# Changing a minibinder against TsaE

The target was tRNA threonylcarbamoyladenosine biosynthesis protein TsaE from a Xanthomonadales bacterium.

Target sequence: MTVAGHLPDENALELLAQRLHAAAGQSLAIALEGPLGAGKTSFARALLRSLGHAGPVRSPTYTLVEQYPLAQGQVWHLDLYRLGSPEEADWLGLHDFEPDQDWLLVEWPQRAADHLPGLDLRLVLDYADPGRDYQIEALSARGQRLLRSLAAS

Starting binder: QRREAERRATMKRLAREILAEDPNLTFAQLARRLIDRLEELGLPDYLEDLDFYFDAIREAYKESRQ

In silico complex, binder last:
């Protein structure tokens, strides 16, 4: 199941993040894809804001992972482009990941092979003029239920 | 070349020093401290080459886990 649309500006991107938060409830695991500058970091920031995070949002480019505590659970933002091998996934601290309470935002999930938690959605962002195009693909049964809810709203 | 080798040695030494101070750091914690240390030393240009950065920090981190 796939949902697609157009985001004319940053407010639309924030609304998409809010809609995904509302549909998912307490947790979501999502792959973020798209060229540099297509909005992956902006989406992560928007989702973190919707989840109640008020502080700075750091790029995980140098750290591979950034974590943000929430009132319940936390957000894990991963950029695995520079992961040297799937075994280095042990460096991410994912043994502490709680699938029912935590949010996972992962760039380049393929670099970890099968060492990641299961993903629910894949969000693809691409340049449009003006704004961005997006496409969301369900990767799990939970992801399919979430996309049906999103499309009905 | 010689400056590049010197920069690599400096970054590896800094990472090893950080890990000697706190051996149980996660990779992300090491990376954050290394970035902060480079800024304190006036060396933020060491972060401009991602391949160079990752070569250095990965080597130091792997050593600390063995």
């Amino acid at each position: 199941m796939t949902v697609a649309g157009h985001l004319p500006d940053e407010n639309a991107l924030e609304l998409l993040a809010q809609r995904l938060h509302a549909a998912a409830g307490q947790s979501l695991a999502i792959a973020l894809e798209g060229p540099l500058g297509a909005g992956k970091t902006s989406f992560a920031r928007a989702l973190l804001r919707s989840l109640g995070h008020a502080g700075p949002v750091r790029s995980p480019t140098y750290t591979l992972v950034e974590q943000y505590p929430l009132a319940q659970g936390q957000v894990w933002h991963l950029d695995l482009y520079r992961l040297g091998s799937p075994e280095e996934a042990d460096w991410l601290g994912l043994h502490d990941f709680e699938p029912d309470q935590d949010w996972l935002l992962v760039e380049w999930p393929q670099r970890a092979a099968d060492h990641l938690p299961g993903l629910d959605l894949r969000l693809v962002l691409d340049y449009a003029d003006p704004g961005r195009d997006y496409q969301i693909e369900a990767l799990s049964a939970r992801g399919q239920r979430l996309l049906r809810s999103l499309a009905a709203s | 070349q010689r400056r590049e080798a010197e920069r690599r040695a400096t970054m590896k030494r800094l990472a090893r020093e950080i890990l000697a101070e706190d051996p149980n750091l996660t990779f992300a914690q090491l990376a954050r401290r290394l970035i902060d240390r480079l800024e304190e030393l006036g060396l933020p240009d060491y972060l401009e080459d991602l391949d160079f950065y990752f070569d250095a920090i990965r080597e130091a981190y792997k050593e600390s886990r063995q």

All structures and binding effects described here were computed, not measured.

## Y53R and R58K

Both changes fell in the binder's fourth helix. Tyr53 had packed against target Tyr62 and hydrogen-bonded to its backbone. Binder Arg58 had bonded to the target's Arg82 backbone, paired with Glu88 and touched Trp91.

Predicted affinity decreased sharply, and the mutant could not be placed reliably on the target. Losing the aromatic ring or arginine's branched hydrogen-bonding tip could have been responsible.

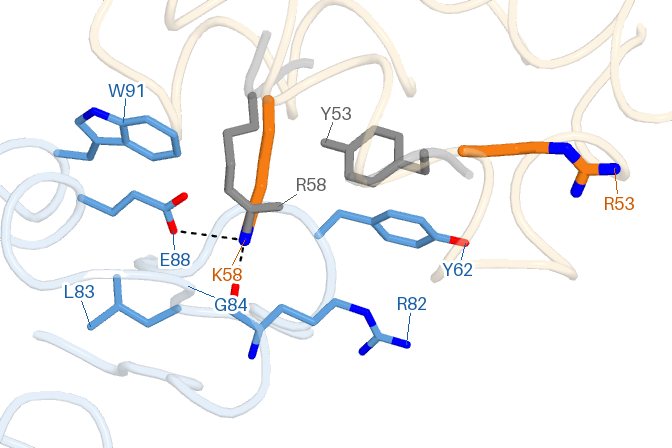
Y53R and R58K near target Tyr62, Arg82, Glu88 and Trp91, with old side chains gray, new ones orange and target residues blue. Here and below, any dashes link polar atoms that lie close in one sampled model; the discussion ignores those that don't recur across predictions.

## L50P and Y53F

The starting design's Leu50, also in helix 4, had rested against target Thr61, Tyr62 and Arg82, near Tyr53's backbone bond.

The pair brought a large decrease in predicted affinity. Pro50 no longer reached Thr61, and Phe53 still touched Tyr62 but lacked the hydroxyl needed to bond to it. Either loss could have mattered.

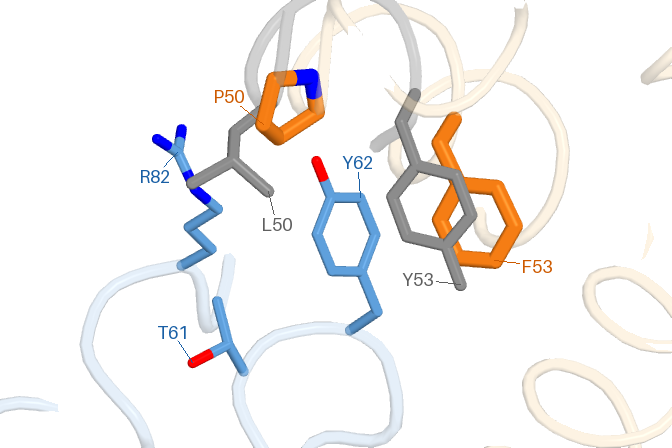
L50P and Y53F beside target Thr61, Tyr62 and Arg82.

## F27Y and R32D

In helix 2, Phe27 had contacted target Thr63, Leu64 and Trp91. Arg32 had formed a salt bridge with target Glu66, despite lying near the target's positively charged Arg58.

Predicted affinity fell steeply. Tyr27 kept the same neighbors, while Asp32 paired with target Arg58 and faced a like charge in Glu66. That exchange may have been unfavorable, or the added hydroxyl may have suited its largely nonpolar surroundings poorly.

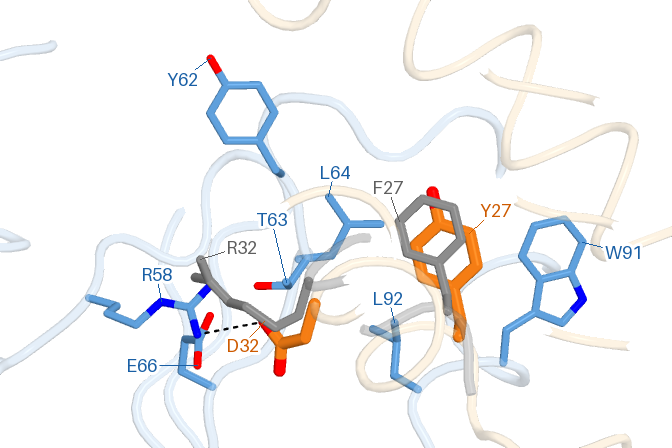
F27Y and R32D with target Arg58, Thr63, Leu64, Glu66 and Trp91.

## A28S and Y53F

Ala28, in helix 2, had only grazed target Thr63 and Val65. Its replacement came with removal of the Tyr53 hydroxyl that bonded to target Tyr62.

The decrease in predicted affinity was large. Ser28 gained a hydrogen bond to the Thr63 backbone, but the Tyr62 bond disappeared, as did packing elsewhere on Thr61 and Trp91. As the change shared with the earlier L50P mutant, Y53F became a suspect.

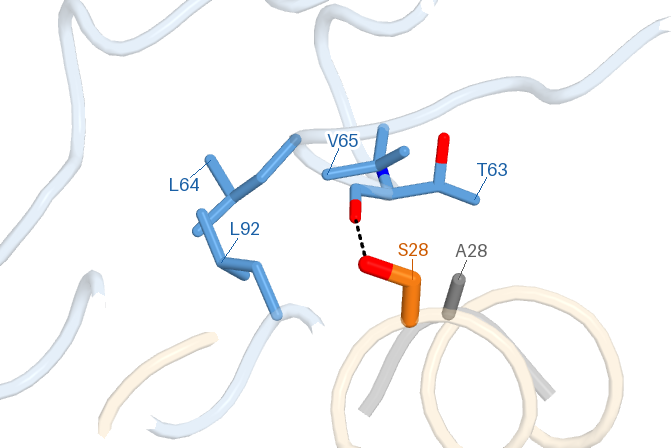
A28S near target Thr63, Leu64 and Val65.

## F27Y and L47R

This mutant altered Phe27, which lay against target Thr63, Leu64 and Trp91, and Leu47 in helix 3, which packed on target Tyr62 and bonded to it through the binder backbone.

Predicted affinity dropped substantially, with no trustworthy bound structure. Both changes put polar groups into nonpolar contacts, a possible cause.

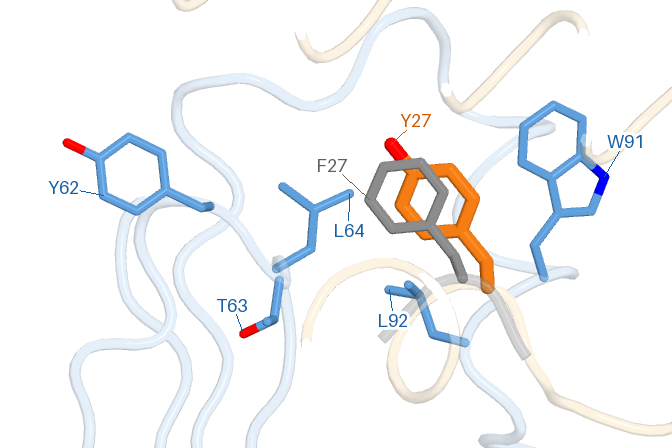
F27Y among target Thr63, Leu64 and Trp91.

## F27L and R32K

These more conservative changes replaced the Phe27 ring beside target Leu64 and Trp91, and the Arg32 side chain paired with target Glu66.

Again predicted affinity decreased greatly, and the binding arrangement was uncertain. Preserving hydrophobicity and charge was evidently insufficient, suggesting that shape mattered at one or both positions.

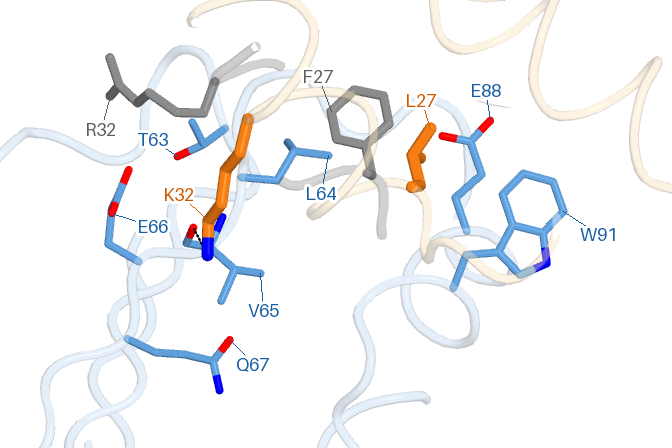
F27L and R32K near target Leu64, Glu66 and Trp91.

## D51Q and K62L

Along helix 4, Asp51 had formed a salt bridge with target Arg82. Lys62 had formed one with target Glu88 while leaning on Trp91.

A large decrease in predicted affinity followed. Gln51 hardly reached Arg82, and Leu62 retained only the Trp91 contact. Neutral side chains probably gave up useful attraction to this charged surface.

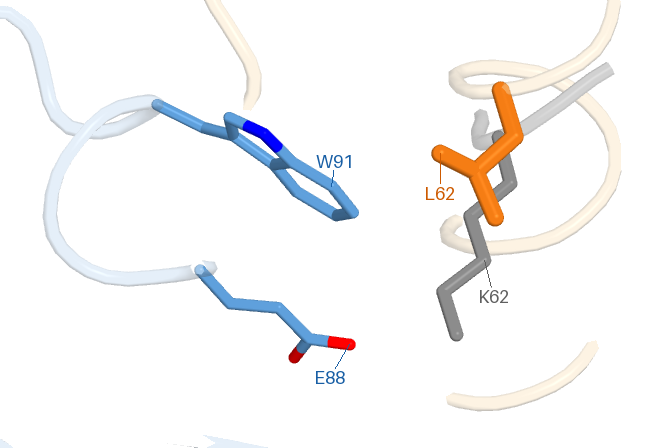
K62L beside target Glu88 and Trp91.

## Q1S and A28S

Gln1, at the binder's N-terminus, had made no lasting target contact. Ala28 had just brushed target Thr63 and Val65.

Predicted affinity increased, and this mutant became the working design. Ser28 packed against both residues and hydrogen-bonded to their backbones. Phe27 gained a backbone-to-backbone bond with target Trp91 but left Thr63, and Lys62 lost its salt bridge. Serine's small polar side chain plausibly suited the accessible target backbone, although Q1S was not tested separately.

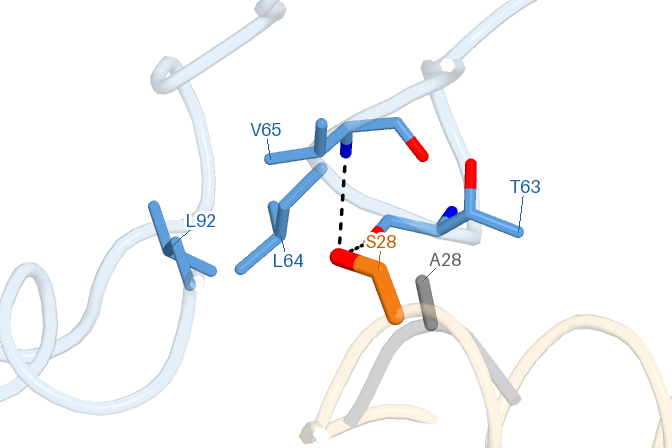
A28S alongside target Thr63, Leu64 and Val65.

## R32Q and F54L

In the working design, Arg32 paired with target Glu66 and packed against target Arg58. Phe54, in helix 4, nestled among target Tyr62, Leu64 and Arg82.

Predicted affinity decreased markedly, and no dependable complex emerged. Glutamine could not supply a salt bridge, and leucine may have filled the ring's space poorly.

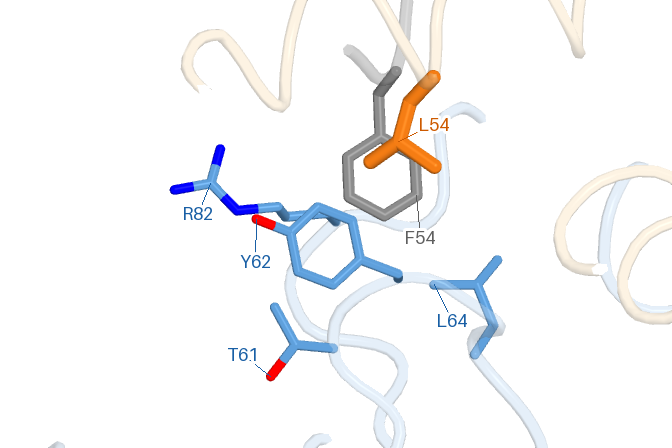
F54L among target Tyr62, Leu64 and Arg82.

## L50Y and Y53F

Leu50 had covered target Thr61, Tyr62 and Arg82, with Tyr53 bonding to the Tyr62 backbone.

This combination decreased predicted affinity considerably. Tyr50 made its own hydrogen bond to Tyr62 but lost Thr61, and Phe53 offered only packing. The new bond apparently could not offset the losses, which included binder Arg58's contact with target Trp91.

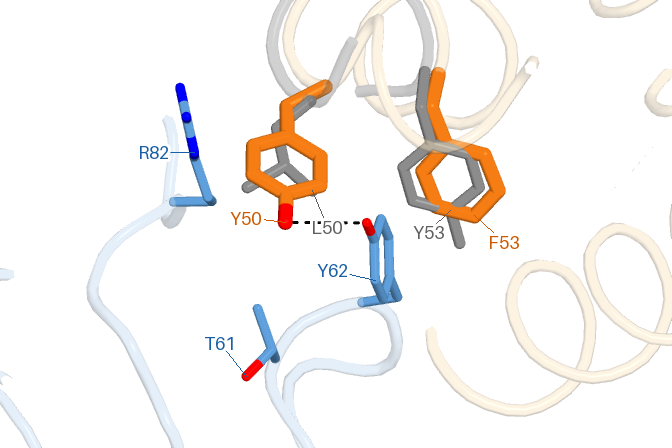
L50Y and Y53F around target Thr61, Tyr62 and Arg82.

## R32Y and Y61K

Arg32 had supplied the salt bridge to target Glu66, and Tyr61, late in helix 4, had rested on target Trp91.

Predicted affinity decreased, though less than for the earlier position 32 mutants. Tyr32 hydrogen-bonded to target Arg58 and Glu66, Lys61 still touched Trp91, and Ser28 lost its Thr63 bond. Tyrosine may have partly replaced arginine's interactions, but the differing partner changes clouded that comparison.

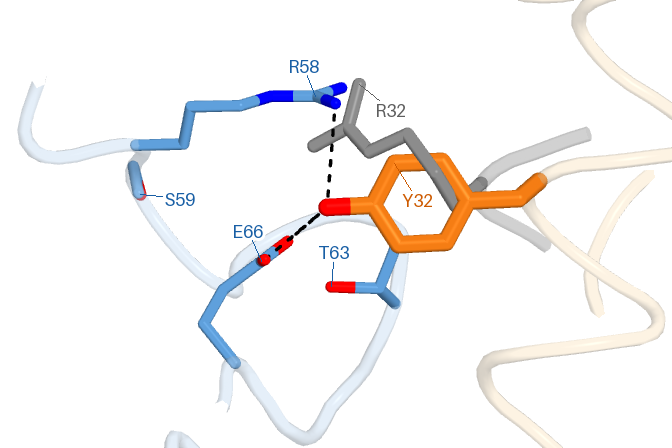
R32Y near target Arg58, Thr63 and Glu66.

## L47H and R58E

Leu47 had held target Tyr62 through packing and a backbone bond. Binder Arg58 had engaged the target's Arg82 backbone, Glu88 and Trp91.

There was a steep decrease in predicted affinity, and the mutant's placement was unreliable. Glutamate would probably have repelled Glu88, while histidine made the Tyr62 contact site more polar.

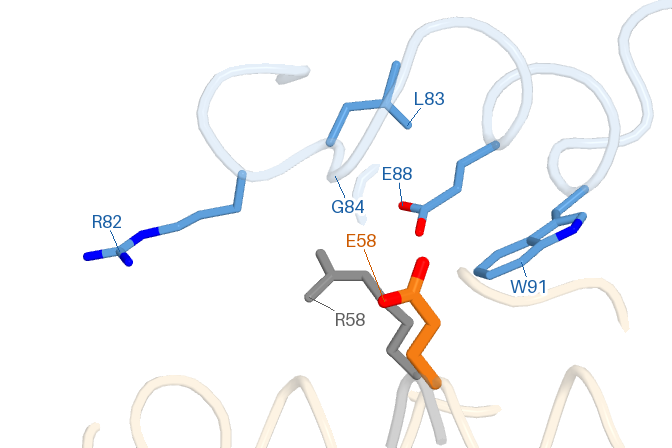
R58E, overlaid on the earlier design's pose, near target Arg82, Glu88 and Trp91.

## R32N and F54V

Smaller side chains replaced Arg32, the partner of target Glu66, and Phe54, which touched target Tyr62, Leu64 and Arg82.

Predicted affinity fell heavily, with no convincing bound structure. As with R32Q and F54L, losing charge, ring packing or both was the likely explanation.

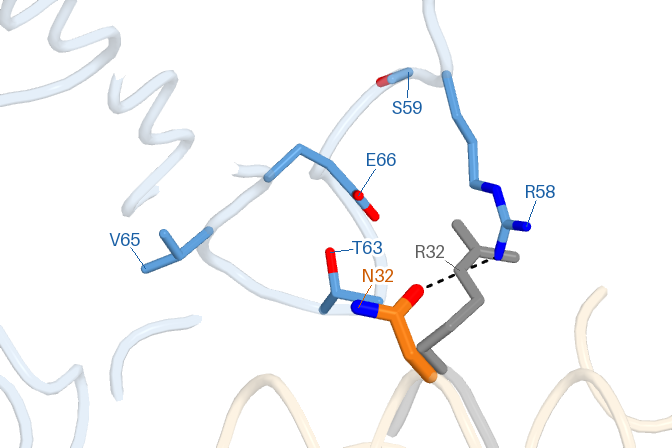
R32N near target Arg58, Thr63 and Glu66.

## T26N and L50P

Thr26, in the loop before helix 2, had skimmed target Trp91, Leu92 and Gly93. Leu50 had packed on target Thr61, Tyr62 and Arg82.

Predicted affinity increased, and both changes entered the working design. Asn26 remained peripheral, Pro50 kept Tyr62 and Arg82, and Phe27 gained contact with target Leu92. These contacts did not clearly explain the gain. Proline could have steadied the start of helix 4, and its acceptance here pointed further toward Y53F in the earlier L50P mutant.

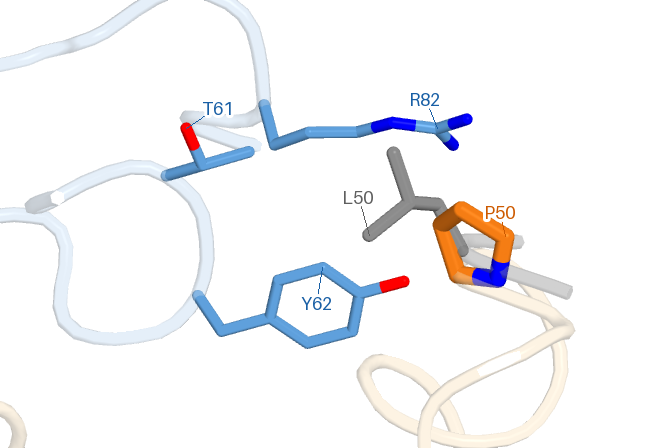
L50P beside target Thr61, Tyr62 and Arg82.

## Y53F and F54H

Both aromatic residues had packed on target Tyr62, with Tyr53 also bonding to its backbone and Phe54 reaching Leu64 and Arg82.

The result was a decrease in predicted affinity, milder than with the other Y53F mutants. His54 bonded to the Tyr62 backbone, perhaps partly replacing the missing hydroxyl, but did not pack on Leu64. Ser28 also lost its bond to target Val65.

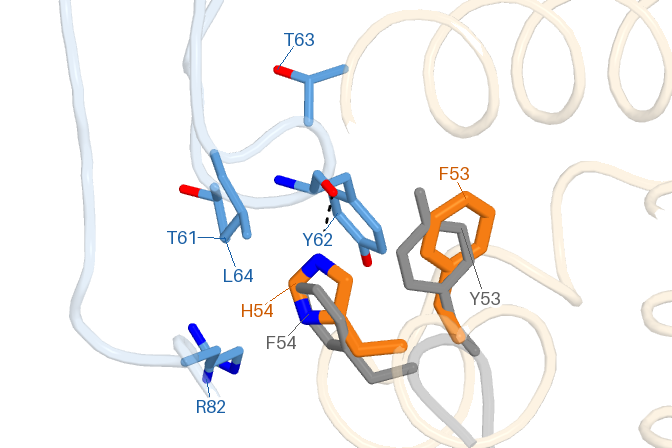
Y53F and F54H with target Tyr62, Leu64 and Arg82.

## R8F and F52I

Neither Arg8 in helix 1 nor Phe52 in helix 4 had touched the target consistently.

Predicted affinity increased, and both changes were kept. The new residues also stayed clear of the target, and Ile35 lost contact with target Tyr62. The interface offered no explanation, though better packing within the binder was possible.

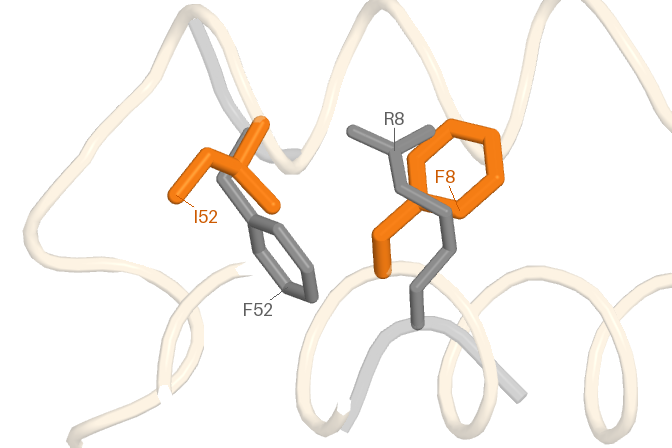
R8F and F52I, with no target residue close enough to show.

## The final design and the target's preferences

The best design carried Q1S, R8F, T26N, A28S, L50P and F52I. Its predicted affinity was far higher than the starting binder's, and its interface was modelled with confidence.

Final binder: SRREAERFATMKRLAREILAEDPNLNFSQLARRLIDRLEELGLPDYLEDPDIYFDAIREAYKESRQ

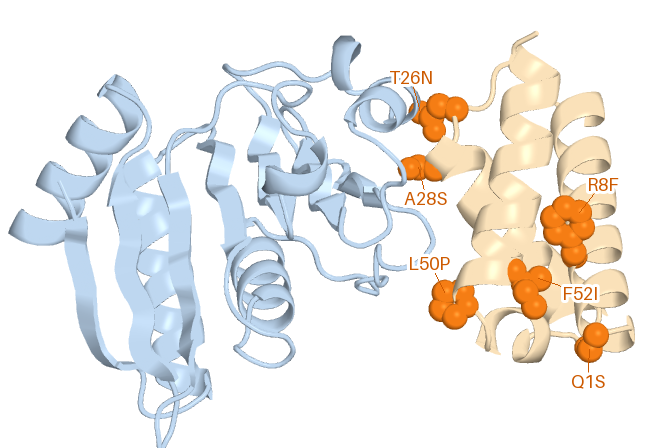
The final complex, with the target pale blue, the binder pale orange and changed side chains as orange spheres.

The predictions favor surrounding target Tyr62 with nonpolar side chains at binder positions 47, 50 and 54, with compact proline accepted at 50 and phenylalanine reaching Leu64 from 54. Phe27 covers target Leu64, Trp91 and Leu92, while Ala31 touches Thr63, and Tyr61 and Lys62 rest on Trp91.

They also favor hydroxyls that reach the target backbone: Tyr53 for Tyr62, and Ser28 for Thr63 and Val65. Around these sit complementary charges, with binder Arg32 facing Glu66, Asp51 facing Arg82 and binder Arg58 facing Glu88.

Since every change came paired with another, individual assignments remain inferences. The predictions nevertheless argue against removing the Tyr53 hydroxyl, replacing the phenylalanines at 27 and 54, making position 47 polar, or neutralizing or reversing those charges. Even lysine in place of either arginine appeared only in mutants with much lower predicted affinity.